# Mutating an antibody Fv against a Holliday junction resolvase

The target is a Holliday junction resolvase, an enzyme that cleaves four-way DNA junctions; the chain shown may be a single domain of it.

Target sequence: MTKSRAKGARAELEFAGLCFDNLGIKVERNLEQSRAGGHDLIGLVGWAPEVKARADIPGRSELLSMWAQTLDQANRASAKPVLAVKVNRRGWTIYVDLADLNDSWQRCKSWAAIEPEDFFQLVREGM

The binder is an antibody Fv with a heavy chain (HC) and a light chain (LC), each numbered sequentially. Residues prefixed HC or LC are the binder's, and all others are the target's.

Starting Fv: VH: EVQLVESGGGLVQPGGSLRLSCAASGFTIDDYLMHWVRQAPGKGLEWVASIFRWNGRTSYADSVKGRFTISADTSKNTAYLQMNSLRAEDTAVYYCARQQVTLQKIGLDYWGQGTLVTVSS VL: DIQMTQSPSSLSASVGDRVTITCRASQSVYNYLAWYQQKPGKAPKLLIYSATNLQSGVPSRFSGSRSGTDFTLTISSLQPEDFATYYCQQFLPVKGKWGTFGQGTKVEIK

The site spans a helix bearing F20, D21 and L23, the following loop from G24 to K26, nearby V45, and a second helix bearing Q121, R124 and E125 just before M127. All structures and binding changes here come from computation, not laboratory measurement.

## Round 1: HC I106->R / LC L92->R

When HC I106->R / LC L92->R is introduced into the starting design, predicted binding is greatly weakened. HC I106 in CDR-H3 only grazes M127, and LC L92 in CDR-L3 only grazes R124. The variant cannot be placed reliably on the target, so its contacts are unknown. Positive charge may be unwelcome beside a nonpolar methionine or another arginine. The starting design remains the running best.

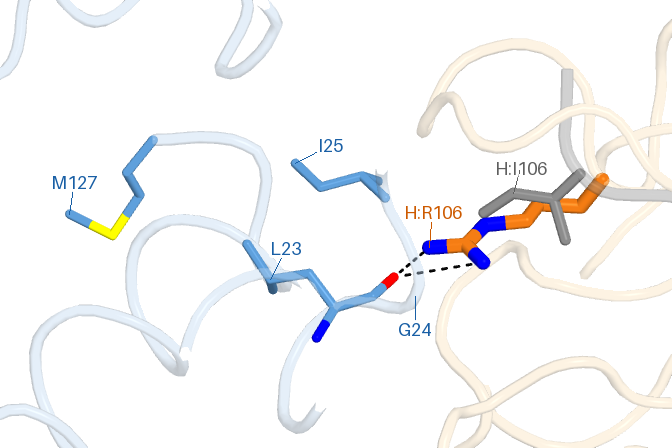
HC I106->R near target L23, G24, I25 and M127, with the old side chain gray, the new one orange and target residues blue. Here and below, any dashes link polar atoms that lie close in one sampled model; a bond that most other predictions lack is treated as absent in the text.

## Round 2: HC T102->D / LC L92->R

With HC T102->D / LC L92->R, predicted binding weakens sharply. HC T102 lies at the edge of contact with G24 and I25, which offer aspartate no countercharge. Again no dependable complex emerges. LC R92 is common to both rounds, making repulsion from R124 a plausible but unisolated cause. Neither mutation is kept.

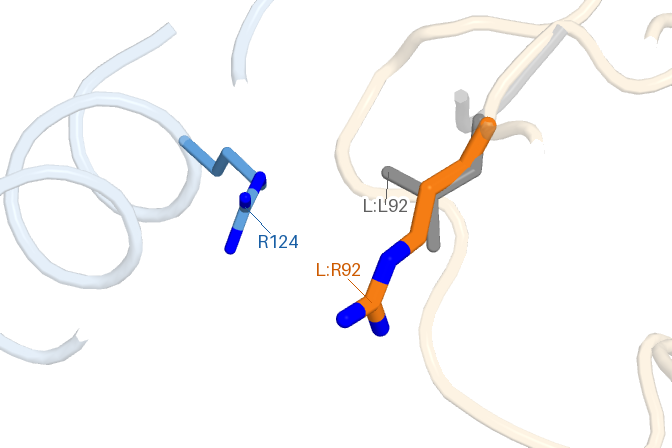
LC L92->R beside target R124, with the variant superimposed on the earlier design's pose.

## Round 3: HC N55->D / LC Y32->I

The prediction classes HC N55->D / LC Y32->I as strongly affinity-reducing. LC Y32 in CDR-L1 hydrogen-bonds to the L23 backbone and rests against L23, R124 and M127, whereas HC N55 in CDR-H2 merely brushes F20. The new binding mode is uncertain. Isoleucine cannot make that side-chain hydrogen bond, and aspartate brings charge near an aromatic ring; either could be costly. The pair is dropped.

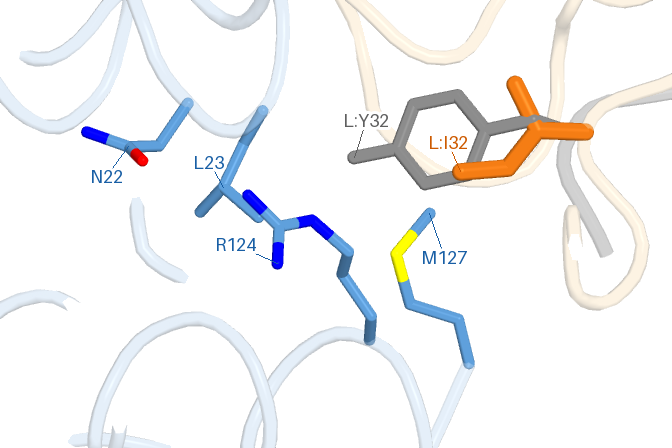
LC Y32->I with target N22, L23, R124 and M127.

## Round 4: HC R57->L / LC N31->Y

Swapping in HC R57->L / LC N31->Y is expected to leave the Fv a weaker binder. HC R57 lies against F20 and forms a salt bridge with D21, which leucine cannot do. LC N31 touches M127 and hydrogen-bonds to its backbone, an arrangement that bulkier tyrosine may not reproduce. Without a trustworthy model of the complex, both explanations are tentative. The running best is unchanged.

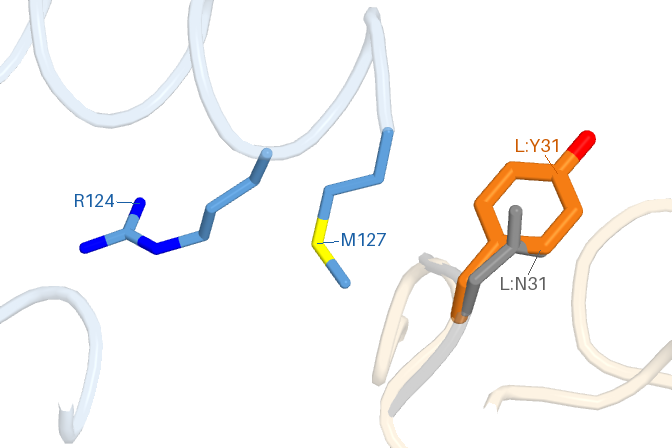
LC N31->Y with target R124 and M127.

## Round 5: HC V101->E / LC Y30->H

Under HC V101->E / LC Y30->H, predicted affinity moves steeply downward. HC V101 contacts I25 and K26 and makes a backbone-to-backbone hydrogen bond with K26. LC Y30 covers Q121, R124 and E125. The variant has no well-defined placement. Glutamate may fit poorly in this close-set position despite the neighboring lysine, and histidine offers a smaller ring. Both are discarded.

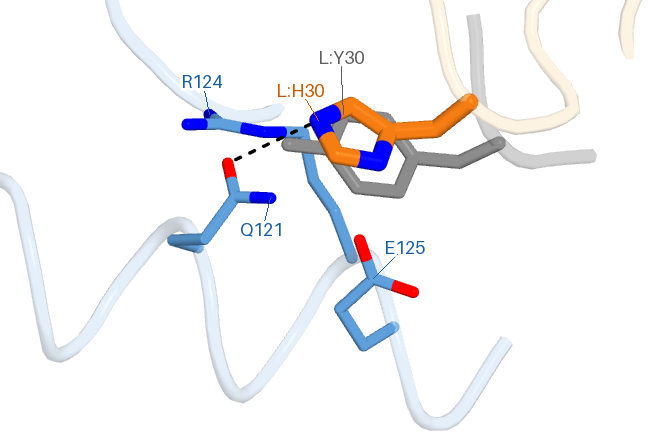
LC Y30->H with target Q121, R124 and E125.

## Round 6: HC L33->I / HC N55->Y

Relative to the running best, HC L33->I / HC N55->Y is likely beneficial for binding. HC I33 in CDR-H1 keeps the F20 contact that leucine made. Where HC N55 only skimmed F20, tyrosine lies against A16 and F20 and hydrogen-bonds to the V27 backbone. A ring with a polar tip appears well suited to nonpolar surface bordered by exposed backbone, although the two mutations are not separated. This variant becomes the running best.

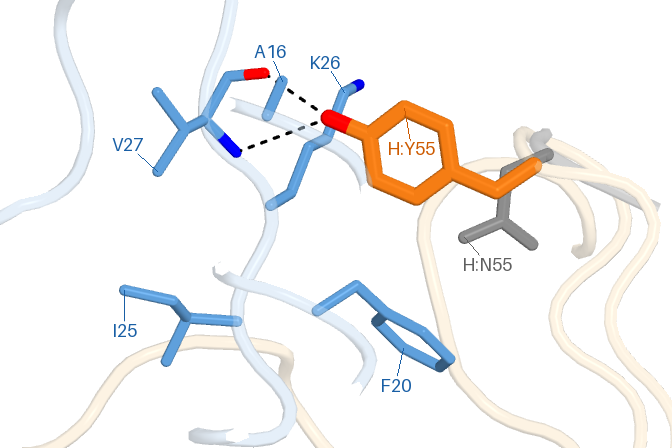
HC N55->Y with target A16, F20, I25, K26 and V27.

## Round 7: HC Q104->Y / LC Y30->H

When HC Q104->Y / LC Y30->H enters the running best, modelled binding is much weakened. HC Y104 touches V45, as glutamine did. LC H30 retains R124 and E125 and adds a hydrogen bond to E125, but loses Q121. The pose shifts, and LC P93 leaves L23. The new hydrogen bond apparently fails to offset these changes, and neither mutation is retained.

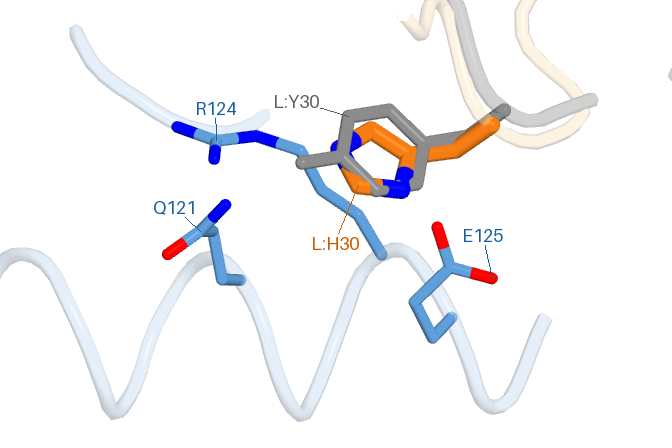
LC Y30->H in this variant, with target Q121, R124 and E125.

## Round 8: LC Y32->W / LC P93->V

With LC Y32->W / LC P93->V, computed binding weakens substantially. LC W32 still contacts L23 and R124, but loses M127 and the hydrogen bond to the L23 backbone. LC V93 gives up proline's contact with L23 and only grazes D21. LC L92 gains R124, while HC V101 loses its backbone bond to K26. Losing these backbone anchors plausibly explains the decline. The running best stands.

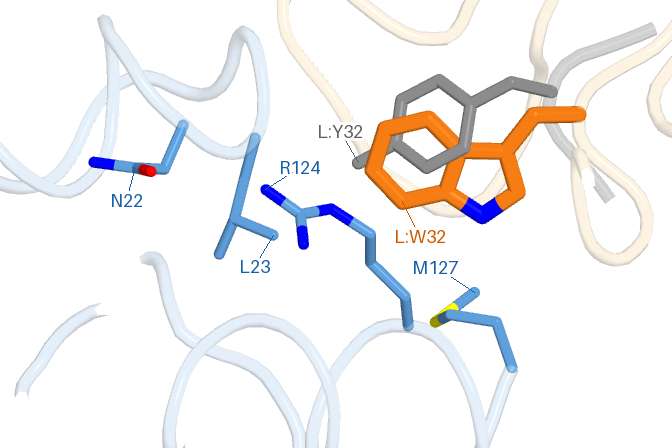
LC Y32->W with target N22, L23, R124 and M127.

## Round 9: HC I33->S / LC Y32->D

HC I33->S / LC Y32->D is predicted to be strongly affinity-reducing. HC S33 still touches F20, but has less nonpolar surface to offer. LC D32 forms a salt bridge with R124, giving up the L23 backbone bond and the packing against L23 and M127. LC L92 gains R124, and LC P93 loses L23. An exposed ion pair seems a poor exchange for leaving this patch uncovered. The pair is set aside.

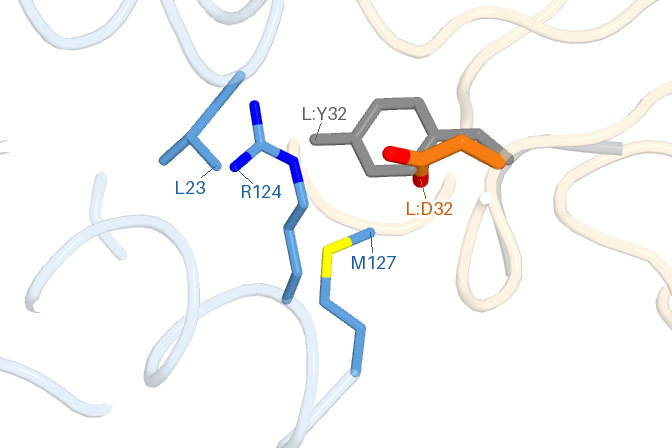
LC Y32->D with target L23, R124 and M127.

## Round 10: HC Y55->R / HC V101->I

Swapping in HC Y55->R / HC V101->I is predicted to give a far weaker binder. Arginine replaces the ring that meets A16, F20 and the V27 backbone, and brings positive charge near K26. Isoleucine adds bulk where HC V101 meets I25 and pairs with the K26 backbone. No reliable complex is obtained, so either change could be responsible. Neither is carried forward.

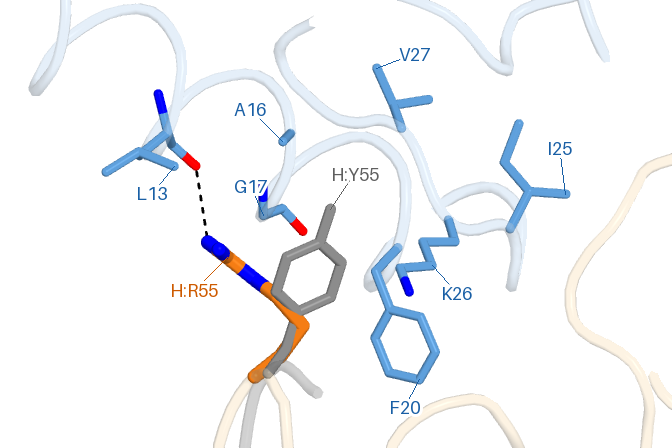
HC Y55->R with target L13, A16, G17, F20, I25, K26 and V27.

## Round 11: HC W54->E / HC L103->Y

Under HC W54->E / HC L103->Y, predicted affinity moves upward. HC E54 keeps tryptophan's contact with K26 and adds a salt bridge to it, while HC D31 loses its own bridge to that lysine. HC Y103 trades leucine's contacts with I25 and V123 for V45 and retains M127. HC Q104 gains M127, and LC Y32 loses R124. An acid that both touches and pairs with K26 may help, as may a ring spanning V45 and M127. Both mutations join the running best.

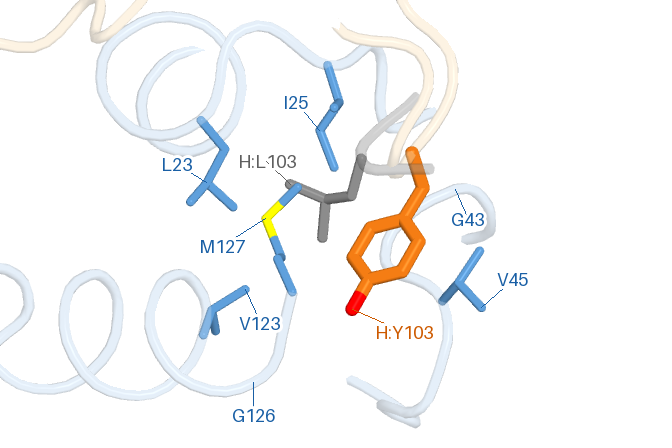
HC L103->Y with target L23, I25, G43, V45, V123, G126 and M127.

## Round 12: HC I106->Y / LC Y32->L

Compared with the running best, HC I106->Y / LC Y32->L is likely to benefit binding. HC I106 has no consistent target contact, but tyrosine there hydrogen-bonds to the L23 backbone and lies against L23 and M127. These are the very interactions LC Y32 gives up, as leucine only brushes M127. LC L92 gains R124, LC P93 loses L23, and LC W98 loses F20.

The tyrosine's role thus passes between chains. This suggests that the site needs the interaction itself, which the variants in rounds 8 and 9 lose without replacement. The pair is carried forward.

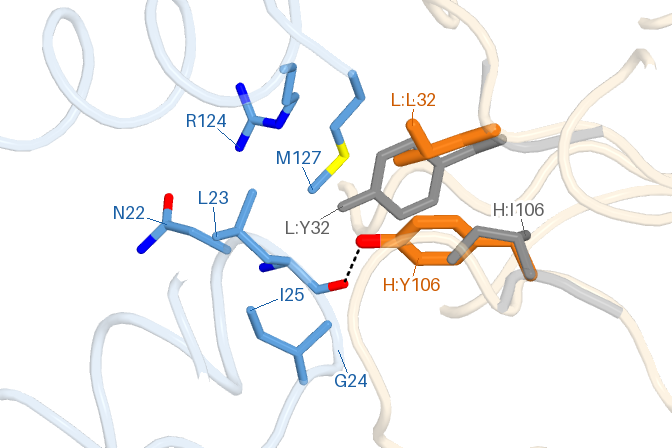
LC Y32->L and HC I106->Y with target N22, L23, G24, I25, R124 and M127.

## Round 13: HC F52->M / HC Y103->V

When HC F52->M / HC Y103->V is introduced, predicted binding is weakened. HC M52 preserves the F20 contact, though without an aromatic ring. HC V103 loses V45 and M127 and makes no lasting contact, probably because it is too short. HC E54 also stops packing against K26, and HC Y55 leaves A16. The running best is kept.

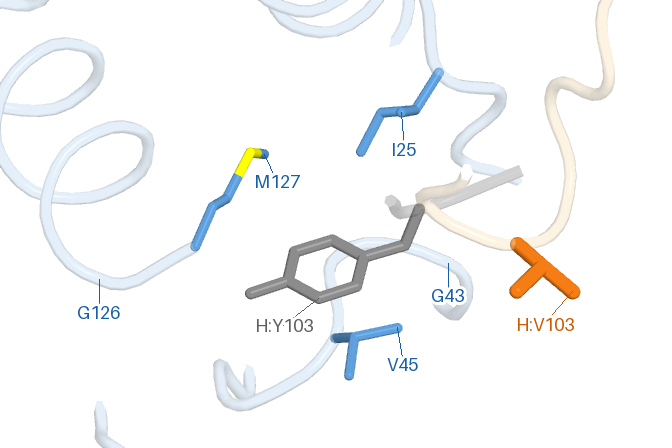
HC Y103->V with target I25, G43, V45, G126 and M127.

## Round 14: HC I33->L / HC F52->D

With HC I33->L / HC F52->D, predicted binding weakens greatly. Both original residues contact F20, and the variant yields no credible placement. HC L33 is accommodated in the starting design, so charge against F20 from HC D52 is the likelier cause, though this is not isolated. Neither mutation is adopted.

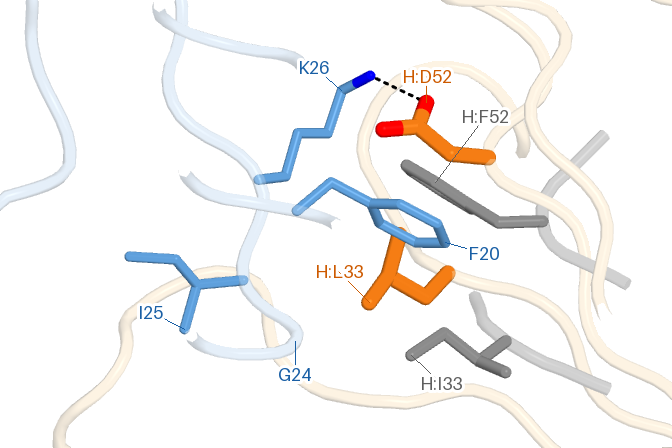
HC I33->L and HC F52->D with target F20, G24, I25 and K26.

## Final design

The best design comes from round 12 and carries HC L33->I / HC W54->E / HC N55->Y / HC L103->Y / HC I106->Y / LC Y32->L. It is predicted to bind far better than the starting Fv, with a confidently modelled interface.

Final Fv: VH: EVQLVESGGGLVQPGGSLRLSCAASGFTIDDYIMHWVRQAPGKGLEWVASIFREYGRTSYADSVKGRFTISADTSKNTAYLQMNSLRAEDTAVYYCARQQVTYQKYGLDYWGQGTLVTVSS VL: DIQMTQSPSSLSASVGDRVTITCRASQSVYNLLAWYQQKPGKAPKLLIYSATNLQSGVPSRFSGSRSGTDFTLTISSLQPEDFATYYCQQFLPVKGKWGTFGQGTKVEIK

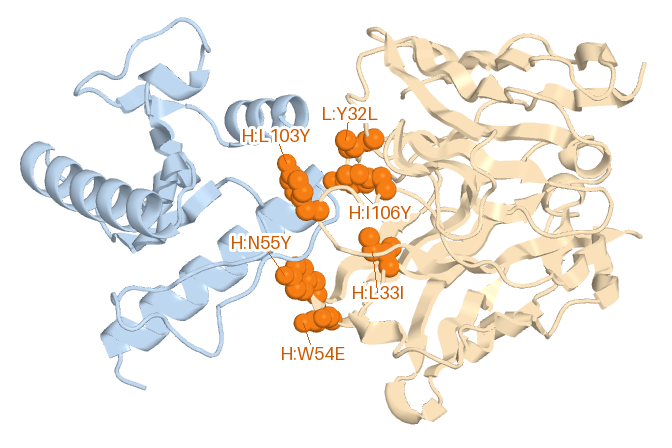
The final complex, with the target pale blue, the binder pale orange and side chains that differ from the start as orange spheres.

## What the target wants from a binder

The predictions favor nonpolar and aromatic side chains around F20, supplied by HC I33, HC F52 and HC Y55, with complementary charges alongside: HC E54 for K26 and HC R57 for D21. They favor large rings at HC 103, over V45 and M127, and at LC 30, where tyrosine covers Q121, R124 and E125.

Hydrogen bonds to the target backbone anchor the modelled interface: HC Y55 to V27, HC V101 to K26, LC N31 to M127, and a tyrosine to L23, best supplied here by HC Y106 paired with LC L32.

The predictions disfavor charge against the nonpolar patches, arginine beside R124, a short side chain at HC 103, and losing a backbone hydrogen bond without replacement. Because every round changes two residues, these single-position preferences remain inferences.